# Nanobody variants against a peptidase S24-like protein

A strand phenylalanine, within reach of both CDR1 and CDR3 of the starting nanobody, marks the binding site on this peptidase S24-like protein from Pseudonocardiaceae. Other nonpolar strand residues surround it, and the adjoining loops carry arginines, aspartates and prolines. All structures and binding outcomes here are computed predictions, and none comes from an experiment.

Target sequence: MSGAREPLVTRVVQLVRERLRDRWRRRPRRVLVRGSSMLPTLRDGDVVVALPGAAVRPGELALVRWPARPGQLSVKRAALAFDDGWFALGDAPAASTDSRTLGPAEALGPVRWRLWPHPARLRAR

Starting nanobody: QVQLQESGGGLVQPGGSLRLSCAASGGTSRGLIMSWVRQAPGEGREWVSSIKLDNGKTFYADSVKGRFTIARDNVKNTLYLLMDSLKSDDTAVYYCAKLTYDSSGLFTFHWGQGTQVTVSS

Co-folded model of the target and the binder:
């Protein structure tokens, strides 16, 4: 089962490298989704792509970091912009630990694609 | 439409106490959380505290923990911020806010008009 991830990683790198604007952009980062906080949009085990440094728009999924938990990164929906972060929420509120309990989070970049197991564009909601 | 009206701001000496109120009304979208957010002169808005509307849990920025208390009266649909041990750093316009989620899938953060808190000797 772990071997299935190597072809996906290779394709992500190839896709990003072929983009004409990767010369100075921060490298896209693969993110493994853990837990059920983004159901039904994302499931545990999904692999998505974060775009560090790109602007996050309201309603987009974003890679976020909470001030109270600086070693933890999460994928959440950026519902509310503050001057210094986002009020970020999981799509499955009952299963989510997010800005409702942690306050605003730092958004590190938008998450716009799921790569595996079922490739899809992730739209703002 | 959601309406939020703050009151209770004023001038207070360092070390003093003040209670802010926010009367909430209107709107058909589900409210998820209410928050206090403040804006000091010349600065951006800063999250202060939140309360979850479904279970009443409260949350605080580190800068106010132990000094501020957020509370909600469900009967009056009123949000409070009890501020103790006030410092000059707490001088700001304080906004009540409410995050809602509507049937179209849109999250909306509603703001009040603000109430001025000034901590000065």
């Amino acid at each position: 089962m772990s071997g299935a991830r190597e072809p996906l990683v290779t394709r992500v790198v190839q896709l990003v490298r072929e983009r004409l604007r990767d010369r100075w952009r921060r490298r896209p980062r693969r993110v493994l989704v853990r837990g059920s906080s983004m159901l039904p949009t994302l499931r545990d085990g999904d692999v998505v792509v974060a775009l560090p440094g790109a602007a996050v728009r309201p309603g987009e999924l974003a890679l976020v970091r909470w001030p109270a938990r600086p070693g933890q990164l999460s994928v959440k929906r950026a519902a509310l912009a503050f001057d210094d972060g986002w009020f970020a929420l999981g799509d499955a509120p009952a299963a989510s630990t997010d800005s409702r309990t942690l306050g605003p989070a730092e958004a590190l970049g938008p998450v716009r694609w799921r790569l595996w197991p079922h490739p899809a564009r992730l739209r703002a909601r | 439409q959601v309406q939020l009206q703050e009151s209770g701001g004023g001038l207070v000496q360092p070390g003093g106490s003040l209670r802010l109120s926010c009367a909430a009304s209107g709107g058909t979208s589900r409210g998820l959380i209410m928050s206090w957010v403040r804006q000091a002169p010349g600065e951006g808005r800063e999250w202060v505290s939140s309360i979850k509307l479904d279970n009443g849990k409260t949350f605080y920025a580190d800068s106010v923990k132990g000094r501020f208390t957020i509370a909600r009266d469900n009967v009056k649909n009123t949000l409070y911020l009890l501020m103790d041990s006030l410092k000059s750093d707490d001088t700001a316009v304080y906004y009540c806010a409410k995050l809602t989620y509507d049937s179209s899938g849109l999250f909306t953060f509603h703001w009040g008009q603000g109430t001025q808190v000034t901590v000065s000797s």

Numbering runs sequentially along each chain, without an antibody scheme, and the target's phenylalanine is Phe87. Each mutant is compared with the baseline, the best design so far.

## Leu99→Trp

The nanobody's Leu99, in CDR3, rests against target Phe87 and Leu89. With tryptophan in its place, predicted binding is weaker, so leucine stays. The mutant cannot be placed reliably on the target, but the double ring may be too bulky for this spot.

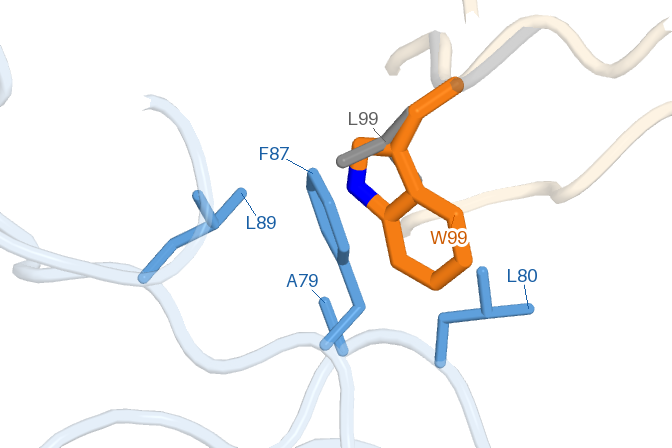
Leu99→Trp laid onto the baseline pose, with the old side chain gray, the new one orange and target Ala79, Leu80, Phe87 and Leu89 blue. Only one of the repeated predictions is pictured each time, with dashes for its possible hydrogen bonds; the discussion ignores those that don't recur across predictions.

## Lys52→Gln

In CDR2, Lys52 lies against target Arg100 and Thr101. The modelled interaction gets much stronger with glutamine, and this mutant becomes the baseline.

Gln52 only grazes Thr101, but contacts appear elsewhere. The nanobody's Gly44 backbone hydrogen-bonds to target Asp83, its Arg45 meets target Leu80, and its Tyr101 bonds to the backbone of target Asp91. Removing a positive charge beside Arg100 probably relieves repulsion and lets the nanobody settle differently.

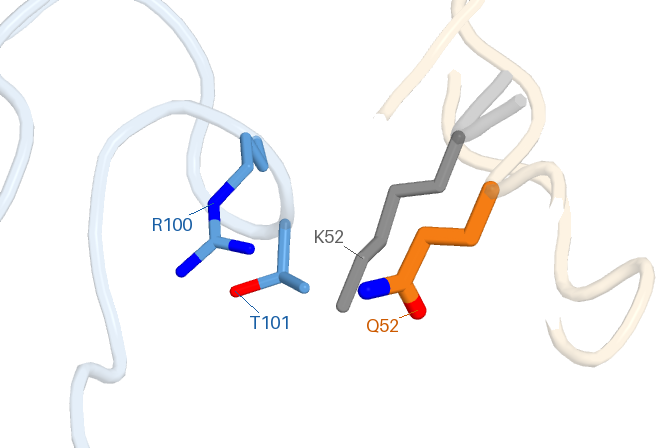
Lys52→Gln beside target Arg100 and Thr101.

## Gly105→Ala

Gly105 of CDR3 hydrogen-bonds through its backbone to target Arg125. Alanine is predicted to destabilize the complex and is dropped. The bond gives way to a glancing contact with Arg125, perhaps because the added methyl group restricts the shapes the loop can take.

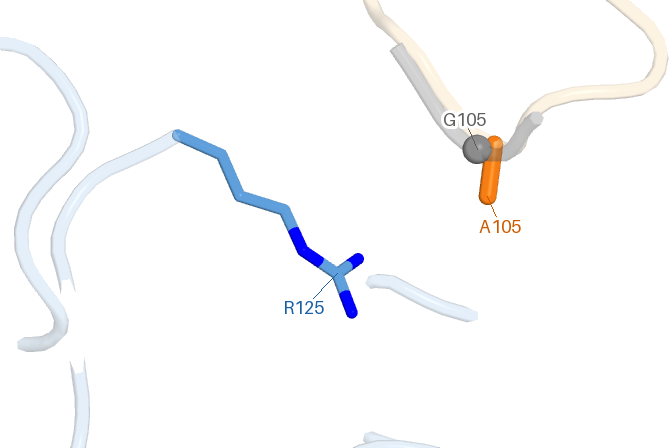
Gly105→Ala near target Arg125.

## Phe109→Ile

The ring of CDR3 residue Phe109 sits against target Leu80 and Phe87. The isoleucine mutant is predicted to bind far more weakly, leaving the baseline unchanged. No dependable pose emerges. Although still nonpolar, a branched side chain may cover these strand residues less well than a flat ring.

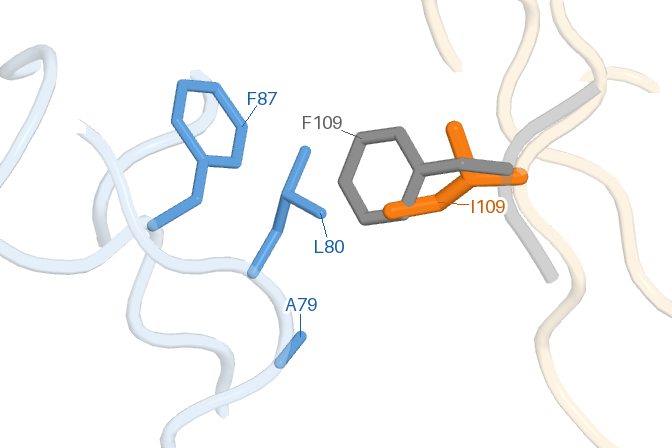
Phe109→Ile laid onto the baseline pose, with target Ala79, Leu80 and Phe87.

## Phe107→Tyr

Phe107, also in CDR3, spans target Leu89, Gly90, Asp91 and Pro93, where a strand runs into a loop. Tyrosine is predicted to be advantageous and joins Gln52 in the baseline.

The ring still touches Leu89 and Pro93, and the residue now hydrogen-bonds to the backbone of Gly90. The likely benefit is a hydroxyl that pairs with exposed main chain while the aromatic packing survives.

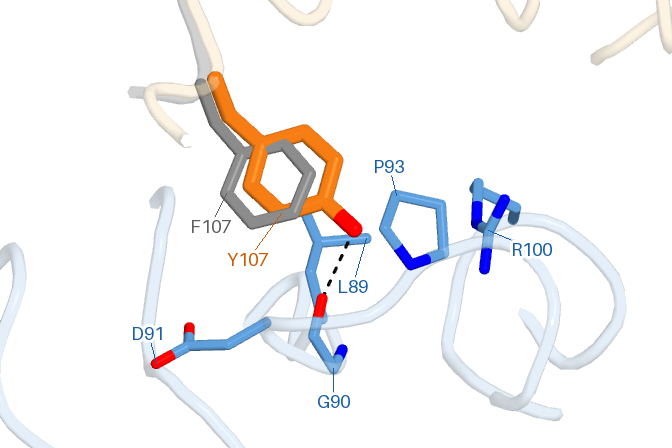
Phe107→Tyr among target Leu89, Gly90, Asp91, Pro93 and Arg100.

## Phe109→Val

In the new baseline, the nanobody's Phe109 covers target Ala79, Leu80 and Phe87. Predicted binding is much weaker with valine, so the ring is kept. The mutant's contacts are uncertain, but valine is plausibly too short to bridge these residues.

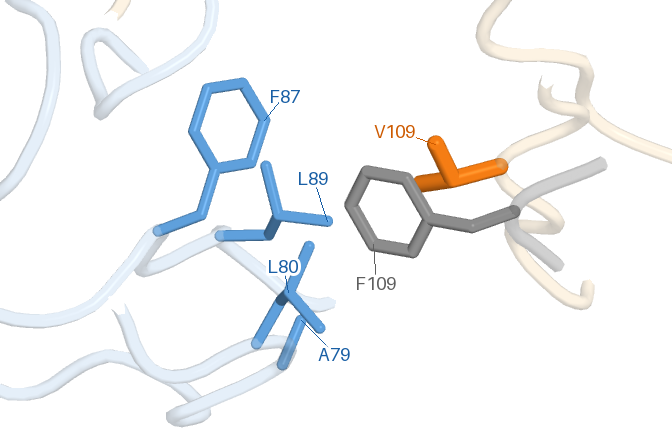
Phe109→Val with target Ala79, Leu80, Phe87 and Leu89.

## Leu99→Phe

Leu99 of CDR3 now contacts target Leu89 and Arg100. Phenylalanine is predicted to be severely damaging and is not retained. As with tryptophan, no trustworthy arrangement results, which suggests that a rigid ring fits poorly where leucine sits.

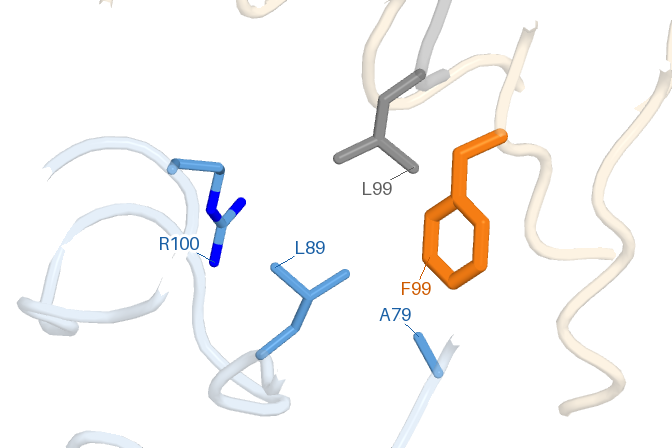
Leu99→Phe with target Ala79, Leu89 and Arg100.

## Ser50→Gly

Ser50 in CDR2 only brushes target Phe87 and Arg100. With glycine the modelled interaction gets weaker, and serine remains. Gly50 has no lasting contact with the target, and the nanobody's Ile33 loses its packing against Phe87. Serine may therefore help mainly by keeping its neighbours in position.

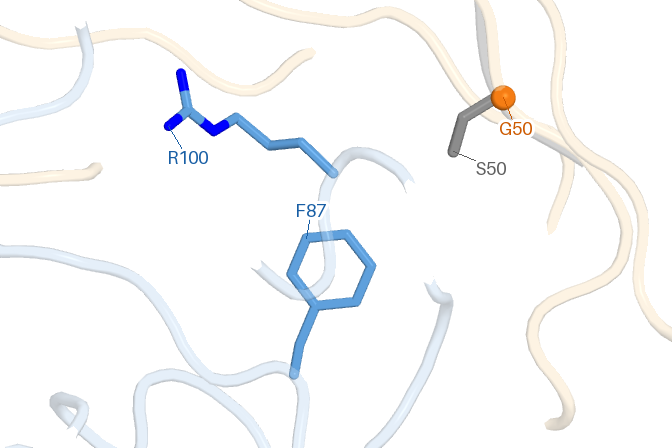
Ser50→Gly near target Phe87 and Arg100.

## Gly105→Asp

This edit puts a negative charge on CDR3 where the backbone of Gly105 bonds to target Arg125. It is predicted to destabilize the complex greatly, and the baseline stands.

Asp105 keeps the backbone bond, so the contacts do not explain the loss. The loop may depend on the conformational freedom of glycine, even when the replacement offers a complementary charge.

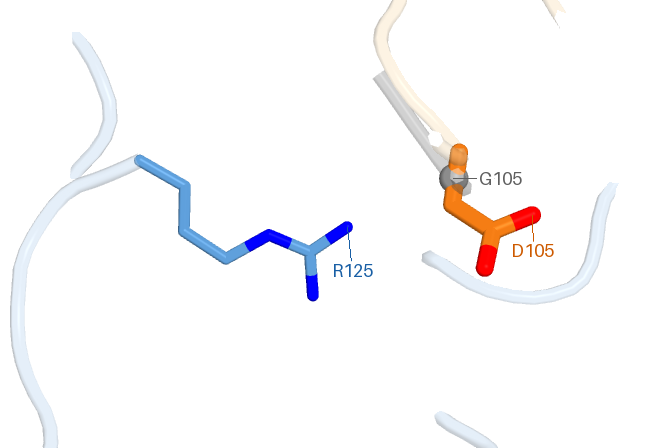
Gly105→Asp beside target Arg125.

## Leu99→Lys

Lysine replaces the CDR3 leucine that lies against target Leu89 and Arg100. This mutant is predicted to bind much more weakly and is set aside. Its pose is unresolved, though a positive charge would probably be costly to bury between a leucine and an arginine.

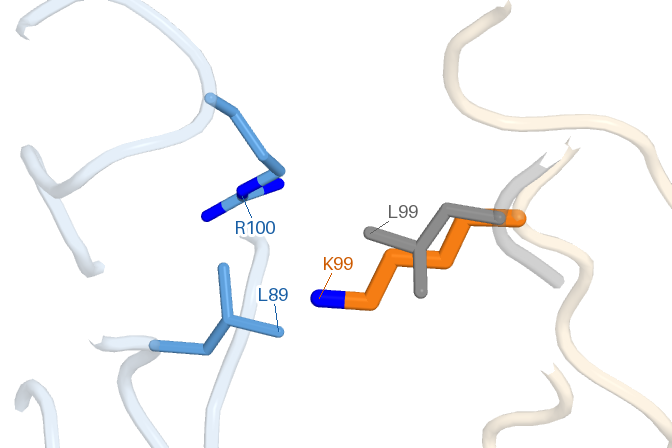
Leu99→Lys laid onto the baseline pose, with target Leu89 and Arg100.

## Tyr101→Leu

Tyr101 in CDR3 hydrogen-bonds to the backbone of target Asp91 and leans on target Pro93. Leucine makes predicted binding far weaker, so tyrosine stays.

Leu101 still reaches Pro93, but the hydrogen bond is gone, and the nanobody's Leu32 loses its own contact with that proline. Tyrosine seems to help hold both CDR3 and CDR1 against this target loop.

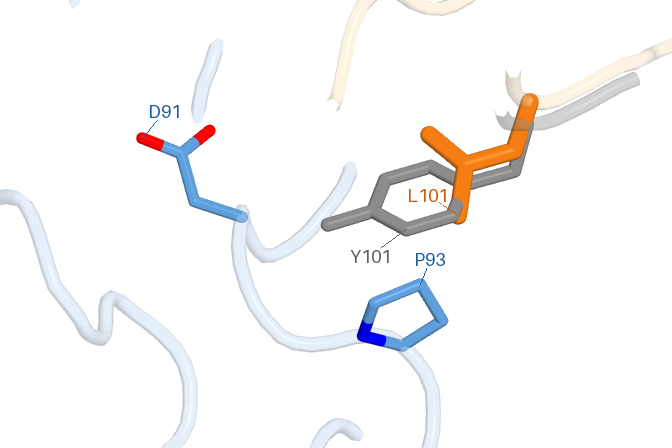
Tyr101→Leu with target Asp91 and Pro93.

## Ile33→Glu

In CDR1, Ile33 nestles against target Phe87 and Arg100. Glutamate is predicted to be damaging and is not carried forward.

Glu33 touches the same residues, and the nanobody's Arg45 gains a hydrogen bond to the backbone of target Ala81, so the contacts alone give no reason for the loss. No salt bridge to Arg100 appears, and the carboxylate may shed water beside Phe87 without compensation.

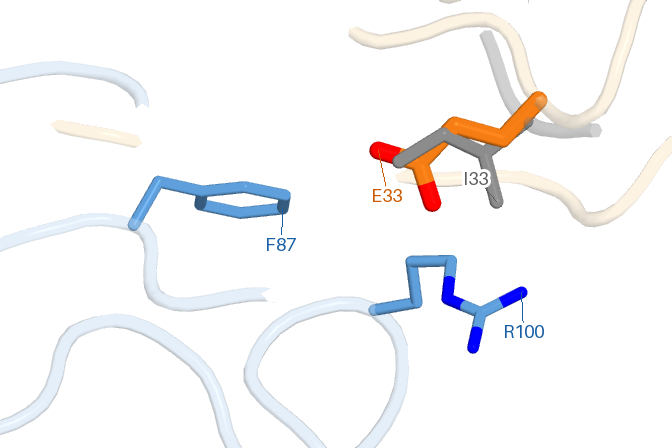
Ile33→Glu with target Phe87 and Arg100.

## Phe109→Ile alongside Tyr107

Isoleucine again replaces the nanobody's Phe109, this time in the baseline carrying Tyr107, where it touches target Ala79, Leu80 and Phe87. Once more the modelled interaction gets much weaker, and phenylalanine is retained. The pose is again unreliable, and the hydrogen bond from Tyr107 apparently cannot make up for the missing ring.

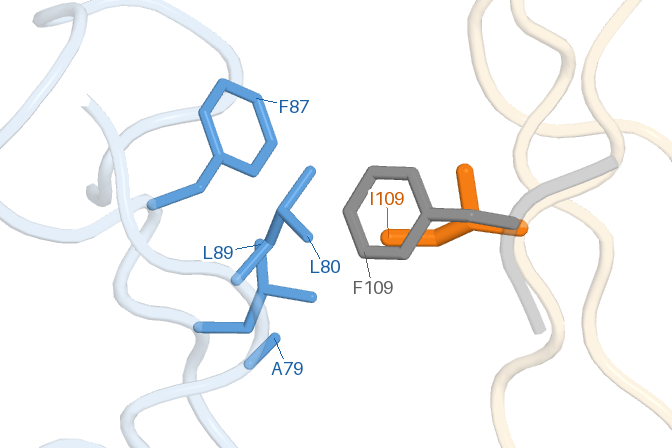
Phe109→Ile with target Ala79, Leu80, Phe87 and Leu89.

## Gly105→Tyr

A large aromatic residue takes the place of Gly105, the CDR3 backbone partner of target Arg125. The edit is predicted to be highly damaging, and glycine stays.

Tyr105 finds no stable contact with the target, although the nanobody's Arg45 gains a bond to the backbone of target Ala81. Small, charged and aromatic replacements all lose, pointing to a loop shape that suits glycine.

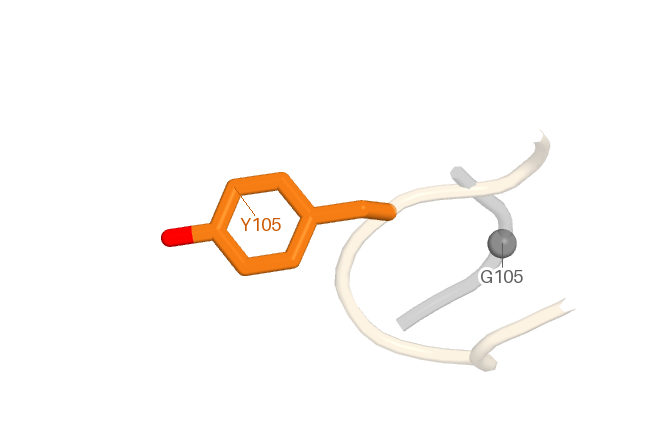
Gly105→Tyr with the baseline nanobody laid onto the mutant's pose and no target residue near enough to draw.

## Tyr101→Ser

Serine keeps a hydroxyl at CDR3 position 101, where tyrosine meets the target's Asp91 backbone and Pro93. Predicted binding is far weaker, and the baseline is unchanged. The new contacts cannot be read with confidence. Taken with the leucine mutant, this suggests that the ring both packs and carries the hydroxyl far enough to reach its partner.

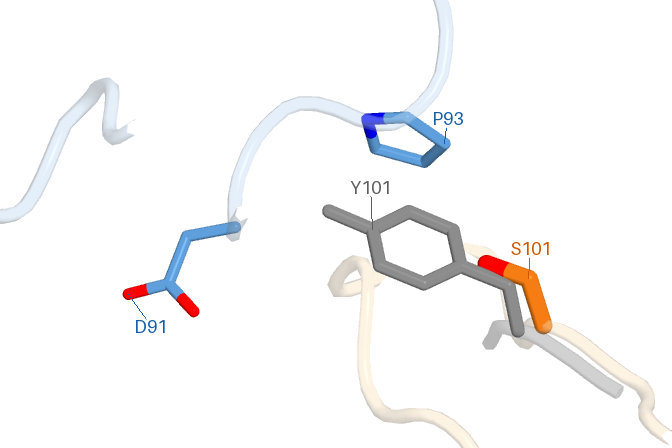
Tyr101→Ser with target Asp91 and Pro93.

## Gln52→Ser

Gln52 of CDR2 makes only light contact with target Thr101. Serine is predicted to be tolerated, with essentially no change, and the baseline keeps glutamine. Ser52 has no persistent target contact, supporting the idea that the earlier gain comes from removing lysine more than from adding glutamine.

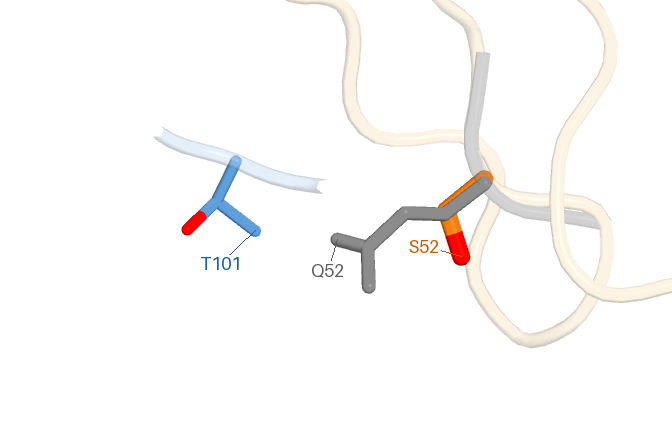
Gln52→Ser near target Thr101.

## Leu99→Asp

Aspartate brings a negative charge to the place where the nanobody's Leu99 meets target Leu89 and Arg100. The modelled interaction gets far weaker, so leucine remains. No credible pose is found. With both charges and both ring types losing here, the position appears to need a nonpolar side chain of moderate size.

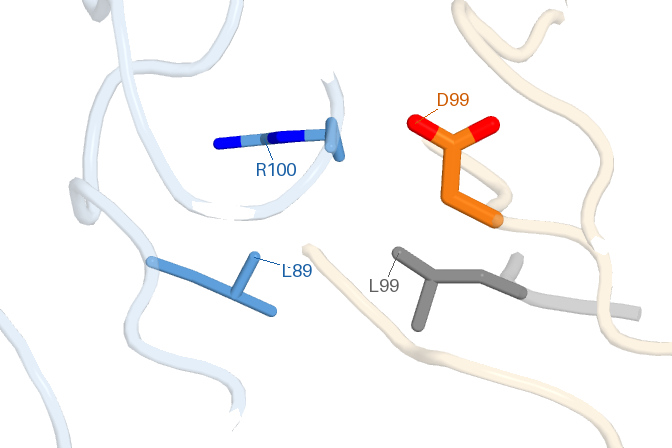
Leu99→Asp with target Leu89 and Arg100.

## Ile33→Leu

This edit moves the branch point of CDR1 residue Ile33, which lies against target Phe87 and Arg100. The mutant is predicted to bind more tightly and becomes the baseline. Leu33 has the same partners, so the contacts leave the gain unexplained, though its shape may fit them more comfortably.

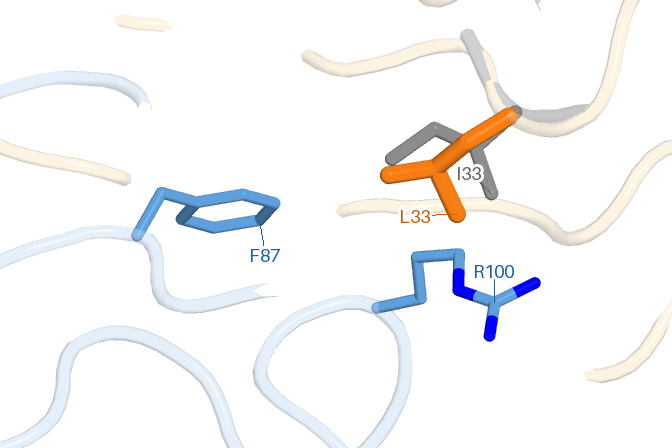
Ile33→Leu with target Phe87 and Arg100.

## The resulting design

The best design overall carries Ile33→Leu, Lys52→Gln and Phe107→Tyr. Its predicted binding is much stronger than that of the starting nanobody, and its interface is modelled with confidence.

Final nanobody: QVQLQESGGGLVQPGGSLRLSCAASGGTSRGLLMSWVRQAPGEGREWVSSIQLDNGKTFYADSVKGRFTIARDNVKNTLYLLMDSLKSDDTAVYYCAKLTYDSSGLYTFHWGQGTQVTVSS

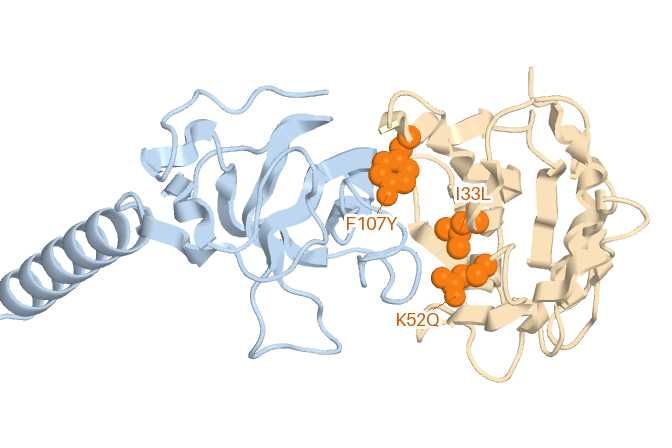
The whole final complex, with the target pale blue, the nanobody pale orange and the side chains that differ from the start as orange spheres.

## What this target wants from a binder

The predictions favor nonpolar side chains of the proper shape over the target's strands. The binder's Phe109 covers target Ala79, Leu80, Phe87 and Leu89, while its Leu33 and Leu99 meet target Phe87 and Leu89 respectively, and both touch target Arg100. Framework residues Val37, Arg45 and Trp47 gather around target Phe82, though no edit tests them.

Along the target's loops, the models favor hydrogen bonds involving main chain. Binder Tyr101 and Tyr107 reach the backbones of target Asp91 and Gly90 while resting on Pro93, and the backbone of binder Gly105 bonds to target Arg125. In CDR2, a neutral polar residue suits position 52, and serine does better than glycine at 50.

On the binder, the predictions argue against lysine at 52, rings or charges at 99, smaller branched residues at 109, loss of tyrosine at 101 and added side chains at 105. A nearby target arginine is not enough reason to add an acid, since predicted binding weakens with one at 33, 99 or 105.